Designing a minibinder against a pyridoxamine 5'-phosphate oxidase putative domain-containing protein

The target is a pyridoxamine 5'-phosphate oxidase putative domain-containing protein from the Terrabacteria group.

Target sequence: MSTQQFTRNIDLDSARDLLERVPRACIGFADAQGPQAQPVTFVWLDKRYFIGIPDAVKRQPDAGQEVVLLVDEGVFFYDLRAVYVRGHVQPTLPPPNAQGSHRWFELFPIKIVAWDYGTLHEVEVPDEH

Starting binder: MLFNIDELSFEEFNELIDEYLAEYVDVIKASDDPPYKGVSKSVLRRQVDDRVEFQVDKLSEAFKDKDKGVLRKGLYPKQLQEIPDLIEYFRR

The predicted pose of the binder on its target:
Amino acid sequence: MSTQQFTRNIDLDSARDLLERVPRACIGFADAQGPQAQPVTFVWLDKRYFIGIPDAVKRQPDAGQEVVLLVDEGVFFYDLRAVYVRGHVQPTLPPPNAQGSHRWFELFPIKIVAWDYGTLHEVEVPDEH
Amino acid sequence: MLFNIDELSFEEFNELIDEYLAEYVDVIKASDDPPYKGVSKSVLRRQVDDRVEFQVDKLSEAFKDKDKGVLRKGLYPKQLQEIPDLIEYFRR
Repeated sequence: MSTQQFTRNIDLDSARDLLERVPRACIGFADAQGPQAQPVTFVWLDKRYFIGIPDAVKRQPDAGQEVVLLVDEGVFFYDLRAVYVRGHVQPTLPPPNAQGSHRWFELFPIKIVAWDYGTLHEVEVPDEH
Repeated sequence: MLFNIDELSFEEFNELIDEYLAEYVDVIKASDDPPYKGVSKSVLRRQVDDRVEFQVDKLSEAFKDKDKGVLRKGLYPKQLQEIPDLIEYFRR
């Protein structure tokens, strides 16, 4: 017997416009000094994830460090869309037309999840046991 | 321009956010945009706080047993950068 559930998860392709358009995001990482959240410049180019952090920021992620990237937009939860990317970063050259004095990293994804809180989709979840 | 957590104190961020939200309410009222019609400053402030909590929850998945209070402080500067863009959107 299936149980109906609702989800806001979407295919990443349905969030492509978000990734292409939104230039600001945030990351989370942790090191010996503890956890850190940092606003970043974000560029999605050729399906690759680039993160710019101002040079003046004291705490930068290390090469190879695990980072969570969150790209989101919306005023209210009913128009909120988000893409979560967990992965590891490596220093990289600035992407084309990068502005400002930033350190650039490429994020190599391990896990990607996308949500659209303005769309509620009914799914059937089988009862198992 | 991106901020980092060291640019302004938490009190300074909150004051600036409140100033921008007062302007944002006025712009929303003038736009008559149906999804935002009748929105108050206090409702918009709650959305800023809820958005920060959403960001904290998602970012914290990488940080088992981590202090979420530190993450909150890092995310309010992002909100300060975004509100002016929203004000410009509604002015069009």

All structures and outcomes here are computational predictions, not experimental measurements.

Trial 1. Problem: What does V70D do in the binder's helix 3? Solution: It ranks higher than the start and becomes the reference, the best design so far. Both valine and aspartate only graze target Pro35, so contacts do not explain the gain. A charge may simply suit this peripheral position.

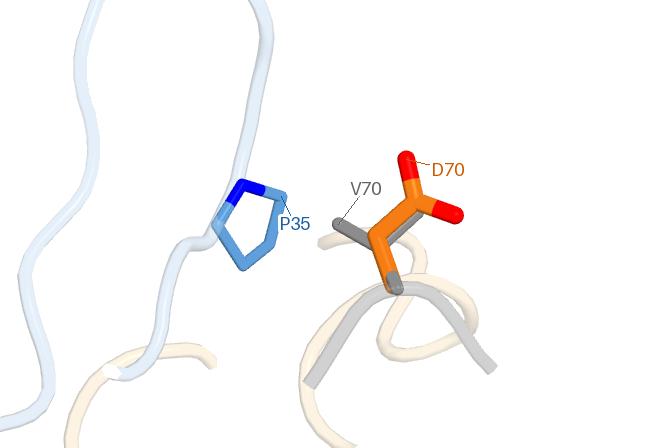
V70D beside target Pro35, with the old side chain gray, the new one orange and target residues blue. In every panel, a dashed line is a polar contact in that particular model; the text follows the consensus of the predictions, so the two can differ.

Trial 2. Problem: How does G74I, also in helix 3, fare? Solution: Predicted affinity decreases. Isoleucine packs against target Ala37, which glycine only brushes, but binder Leu75 loses target Cys26, and binder Lys78 loses target Ala25 and its salt bridge to Asp72. The added bulk may nudge the helix out of place.

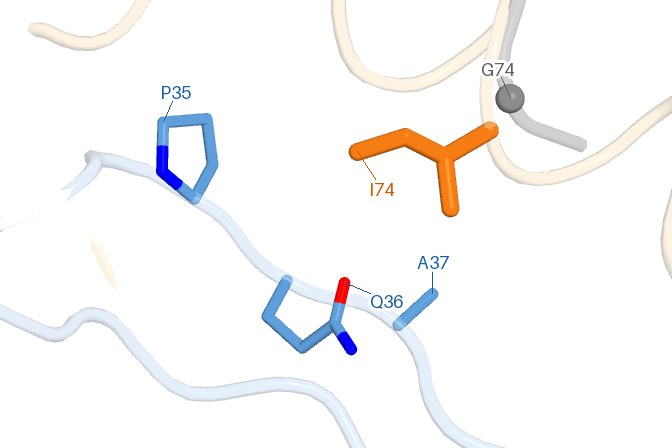
G74I near target Pro35, Gln36 and Ala37, with the old binder laid onto the new pose.

Trial 3. Problem: What happens with F54A and E61M in helix 2, plus Q81Y and D85S in helix 3? Solution: The variant ranks far lower. Binder Phe54 rests on target Leu70, Leu80, Ala82 and Tyr117, whereas alanine reaches only Tyr117. The hydrogen bond from binder Glu61 to target Tyr84 disappears, as does the salt bridge from binder Asp85 to target Arg24. The new tyrosine packs on Arg24, apparently too little compensation.

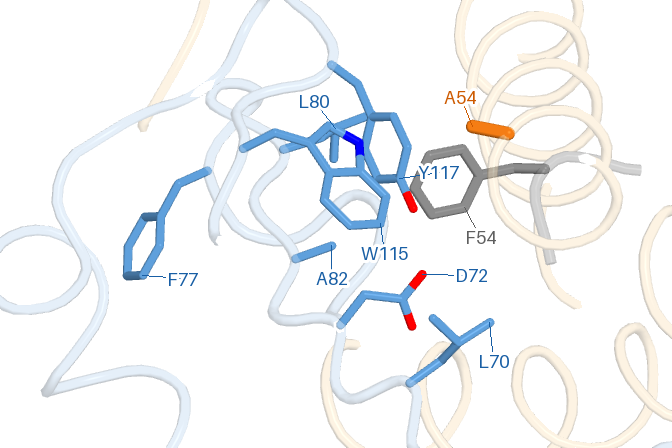
F54A among target Leu70, Leu80, Ala82 and Tyr117.

Trial 4. Problem: What about F54Q and L59V in helix 2, with the loop substitutions L2I and F63W? Solution: This design is far less likely to bind, by the model, and has no reliable pose. In the reference, binder Leu59 lies on target Cys26, Ile27 and Val68, and binder Phe63 covers target Gly28 to Ala30 and Pro35. Reshaping both while making binder Phe54 polar plausibly spoils the hydrophobic fit, though no single cause is isolated.

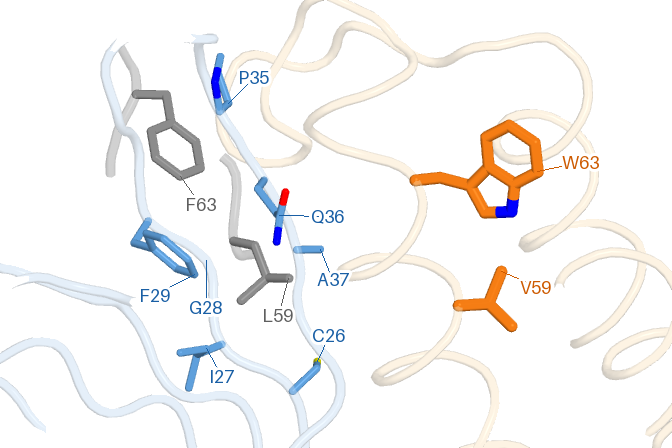
F63W and L59V near target Cys26, Gly28, Phe29 and Pro35, with the variant laid onto the earlier pose.

Trial 5. Problem: Does Q81W in helix 3 change the ranking? Solution: It ranks about level, and the reference stays. Tryptophan packs against target Arg24 and Pro39, which glutamine hardly reaches. Extra contact here brings no evident benefit.

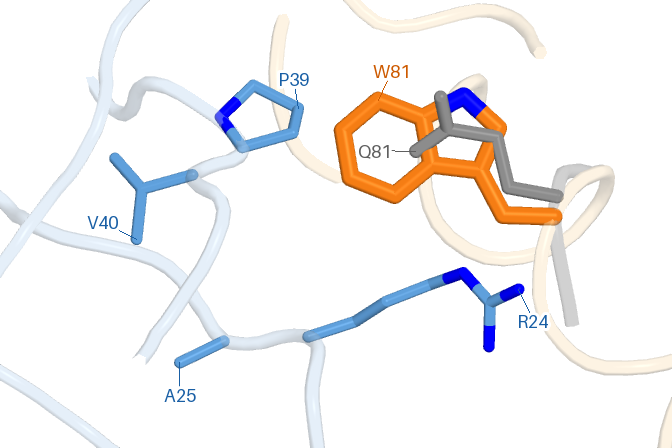
Q81W beside target Arg24 and Pro39.

Trial 6. Problem: What follows from R51N in helix 2? Solution: The binder is predicted to bind more weakly. Asparagine keeps arginine's hydrogen bond to the backbone of target Gly74 and adds another to Val75, but no longer packs on Leu80. Arginine's length and positive charge may better suit this spot near target Asp72.

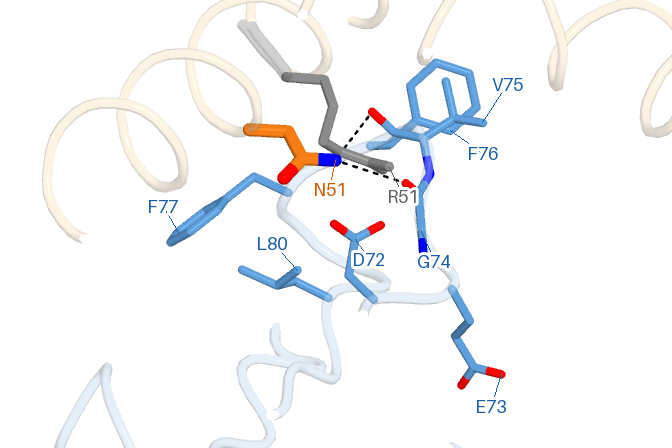
R51N near target Asp72, Gly74, Val75 and Leu80.

Trial 7. Problem: How do K58N and L59M in helix 2 fare with A62L just beyond it and L71E in helix 3? Solution: They come out far behind in the prediction, with no dependable pose. In the reference, binder Lys58 packs on target Leu70 and Trp115, Ala62 on target Val68, and Leu71 on target Pro35 to Ala37. More polar or differently shaped side chains probably fit these surfaces poorly, but their effects cannot be separated.

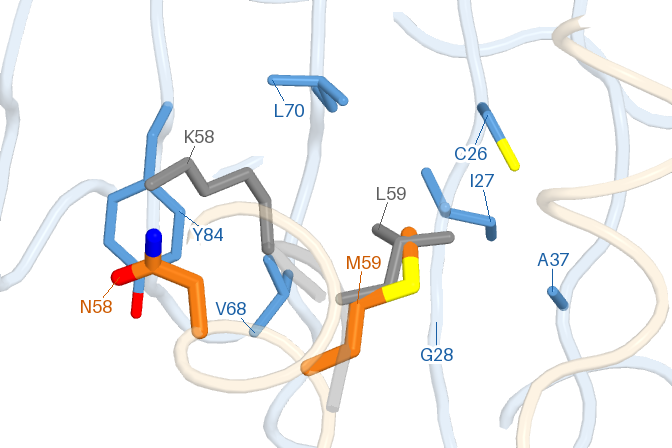
L59M and K58N near target Cys26, Val68 and Leu70.

Trial 8. Problem: What does Y24R do in helix 1? Solution: Predicted affinity is essentially unchanged, so the reference stands. Tyrosine skims target Val75, and arginine makes no lasting contact. The salt bridge to target Arg24 passes from binder Asp85 to Glu82, perhaps an even trade.

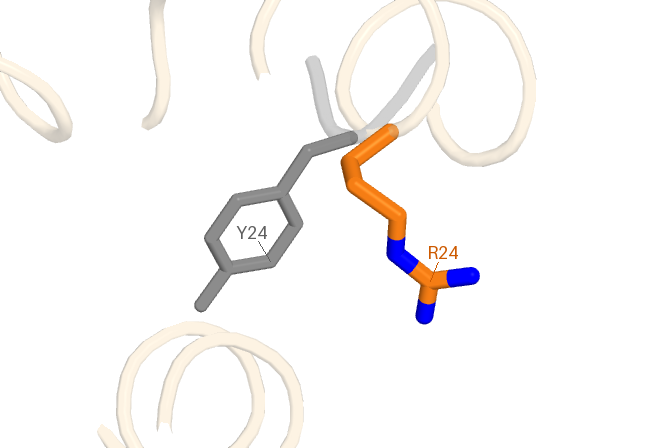
Y24R, with the old binder laid onto the new pose and no target residue close enough to draw.

Trial 9. Problem: What is the effect of E82D in helix 3? Solution: It ranks higher and becomes the reference. Glutamate sits near the like charge of target Asp72, while the shorter aspartate forms a salt bridge with target Arg24. Easing that repulsion may help, even though binder Lys78 loses its own bridge to Asp72.

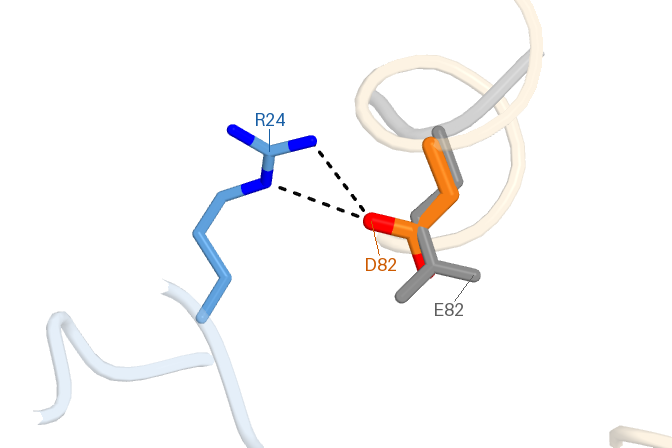
E82D beside target Arg24.

Trial 10. Problem: How does D6Y in the N-terminal loop fare? Solution: Predicted affinity increases, and the substitution is kept. Aspartate only grazes target Lys58. Tyrosine packs on target Gln38, Pro39, Pro54 and Val57 and hydrogen-bonds to the Pro39 backbone. A ring with a polar tip seems well matched to this largely nonpolar patch.

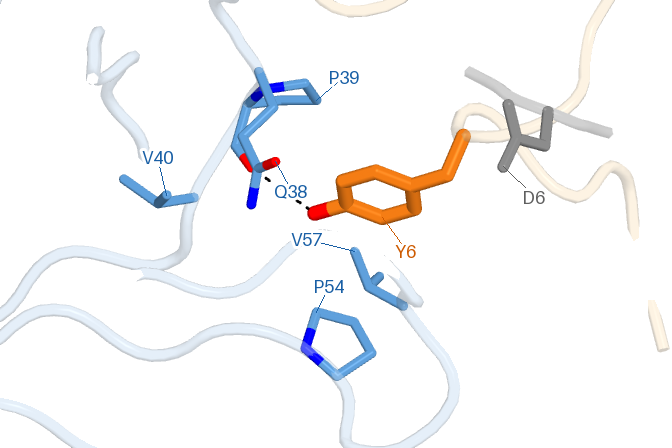
D6Y among target Gln38, Pro39, Pro54 and Val57, with the old binder laid onto the new pose.

Trial 11. Problem: What happens with K78L in helix 3? Solution: The design is predicted to bind much more weakly. Lysine lies along target Ala25, Cys26 and Pro39, while leucine keeps only Pro39. Binder Arg51 also loses its hydrogen bond to target Gly74. Lysine's reach, and perhaps its charge near target Asp72, appear to matter more than added hydrophobicity.

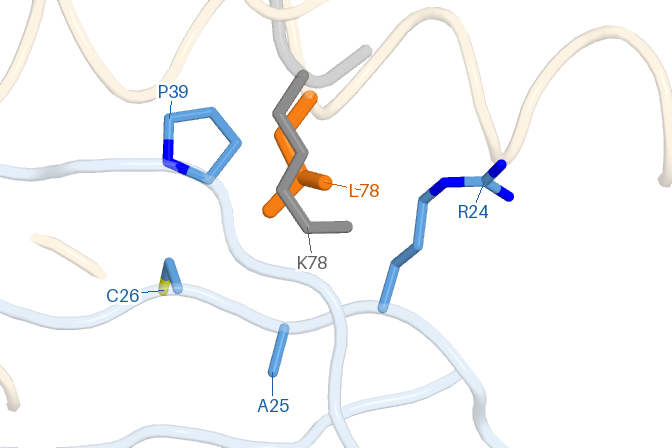
K78L near target Ala25, Cys26 and Pro39.

Trial 12. Problem: What about the loop substitution P35E with L44F, R51E and Q55L in helix 2? Solution: The combination ranks far lower, and the model cannot place it with confidence. In the reference, binder Arg51 forms a salt bridge with target Asp72, and binder Gln55 hydrogen-bonds to the same aspartate. Glutamate would repel it and leucine cannot make that bond, a likely but unisolated cause.

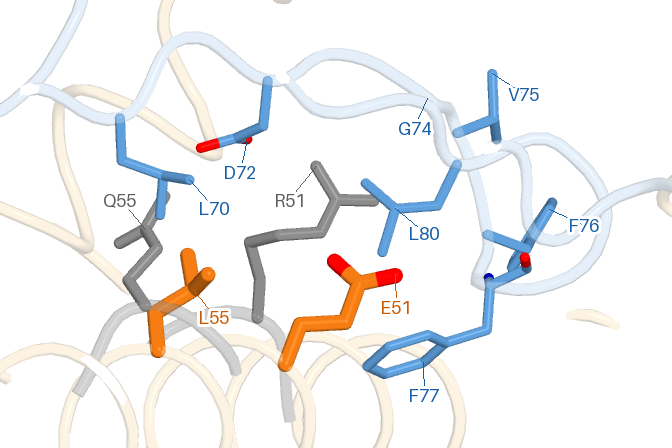
R51E and Q55L near target Leu70, Asp72 and Gly74, with the variant laid onto the earlier pose.

Trial 13. Problem: Does the loop substitution G38N matter? Solution: The ranking barely moves, and the reference is retained. Neither glycine nor asparagine steadily touches the target, which probably explains the tie.

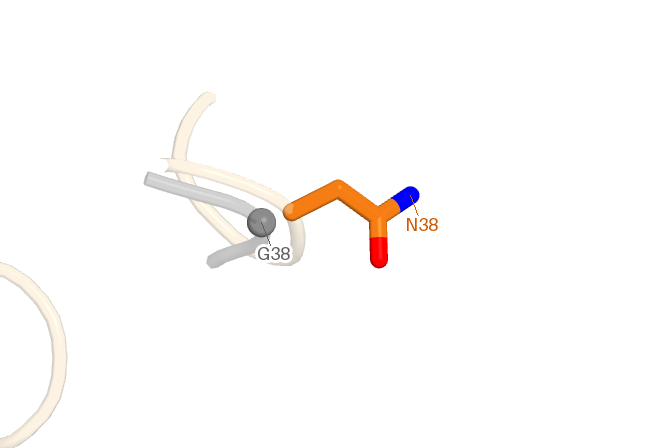
G38N, with no target residue close enough to draw.

Trial 14. Problem: How do I28L in helix 1 and Q47N in helix 2 fare with the loop substitutions P35R and R92Q? Solution: Together they come out ahead in the prediction, and all are carried forward. Binder Leu28 newly packs on target Val75, and Asn47 adds a hydrogen bond to that residue's backbone while staying on target Phe76. Where proline only brushed target Tyr78, binder Arg35 packs on it, makes a backbone hydrogen bond and pairs with target Asp79. Binder position 92 stays clear of the target. A fuller grip on this target loop may outweigh binder Asp82 slipping from target Arg24 back toward Asp72, but no substitution earns the credit alone.

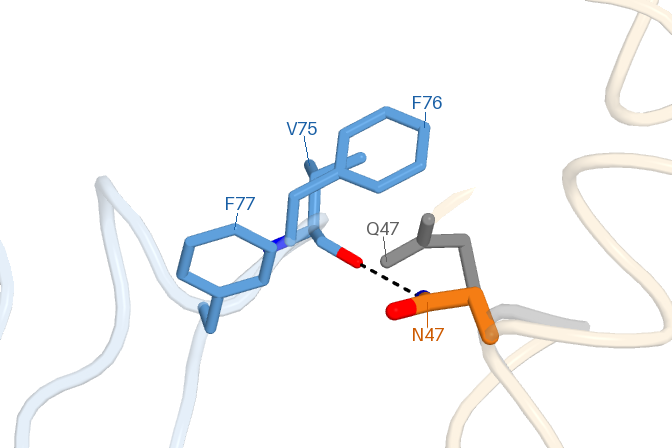
Q47N beside target Val75, Phe76 and Phe77.

Trial 15. Problem: What follows from the loop substitutions Y6N and R35K with R51K and L59I in helix 2? Solution: Predicted affinity decreases sharply. Binder Asn6 gives up nearly all of tyrosine's contacts. Binder Lys35 keeps target Asp79 but loses Tyr78, and Lys51 loses the salt bridge to target Asp72. Binder Ile59 leaves leucine's usual partners for target Gly28. Even chemically similar replacements can miss the original contacts.

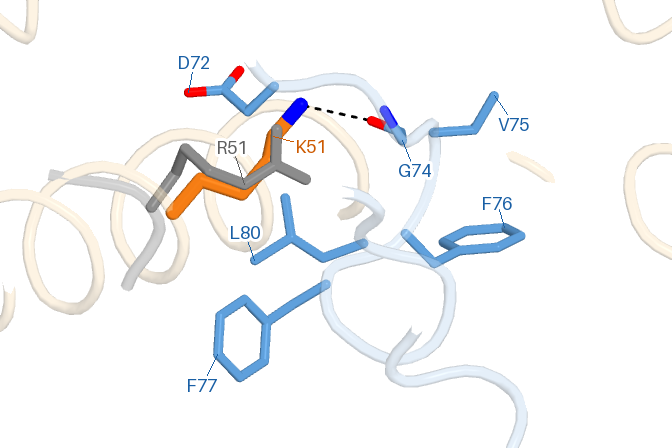
R51K near target Asp72, Gly74, Val75 and Leu80.

Trial 16. Problem: What do V43T, L44V and L59A in helix 2 do alongside D70N in helix 3? Solution: The variant falls far behind in the prediction. Binder positions 43 and 44 both let go of target Phe76, Ala59 scarcely reaches target Val68 and Leu70, and Asn70 only skims target Gln36, where aspartate packs. Thinner hydrophobic packing is a plausible shared cause.

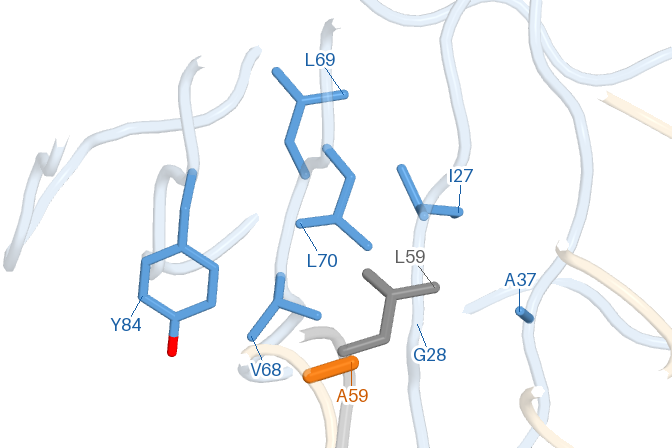
L59A near target Ile27, Val68 and Leu70.

Trial 17. Problem: How does R51M in helix 2 fare? Solution: It ranks lower, and the reference stays. Methionine packs on target Phe77 and Leu80 but cannot replace arginine's salt bridge to Asp72 or its hydrogen bonds to the Gly74 and Val75 backbone. Binder Tyr6 also loses much of its hold. As with R51N, giving up the long, charged side chain appears costly.

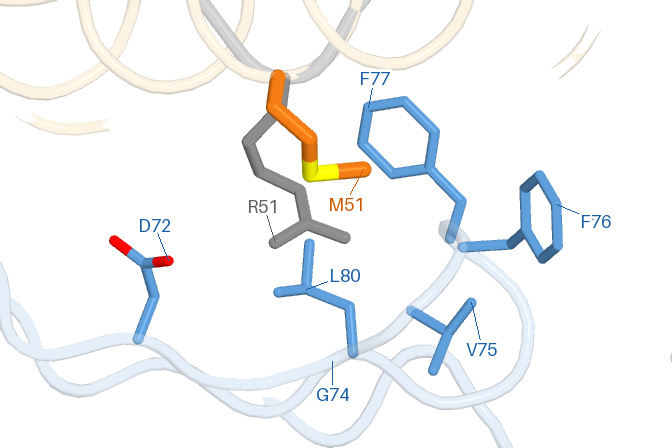
R51M near target Asp72, Gly74, Phe77 and Leu80.

The best design overall comes from trial 14 and carries D6Y, I28L, P35R, Q47N, V70D, E82D and R92Q. It ranks far higher than the start, and its interface is predicted with confidence.

Final binder: MLFNIYELSFEEFNELIDEYLAEYVDVLKASDDPRYKGVSKSVLRRNVDDRVEFQVDKLSEAFKDKDKGDLRKGLYPKQLQDIPDLIEYFRQ

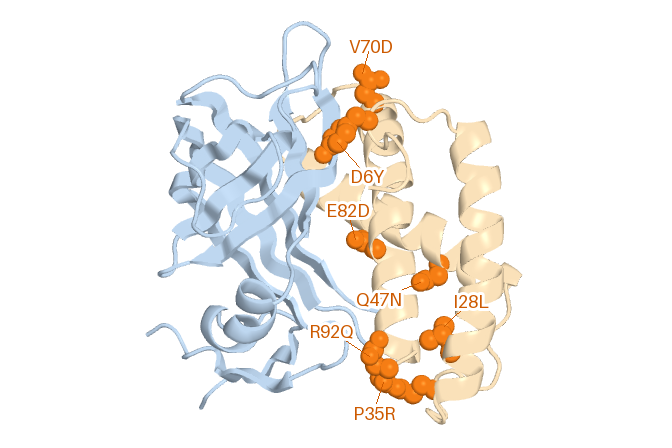
The final complex, with the target pale blue, the binder pale orange and side chains that differ from the start as orange spheres.

What does this target want from a binder? The predictions favor hydrophobic side chains on its strands: binder Phe54 on target Leu70 and Leu80, Leu59 on target Cys26 and Val68, Phe63 on target Phe29, and Leu71 on target Ala37. That evidence comes from combined substitutions. Single substitutions support tyrosine at binder position 6, arginine at 51, lysine at 78 and aspartate at 70 and 82, and glycine over isoleucine at 74.

The target loop from Gly74 to Asp79 appears to favor mixed chemistry, with binder Leu28, Val43 and Leu44 against its nonpolar side chains, Asn47 and Arg51 bonding to its backbone, and Arg35 pairing with its aspartate. The predictions argue against shrinking the hydrophobic anchors, adding bulk at binder position 74, or stripping target Asp72 of nearby positive and polar partners.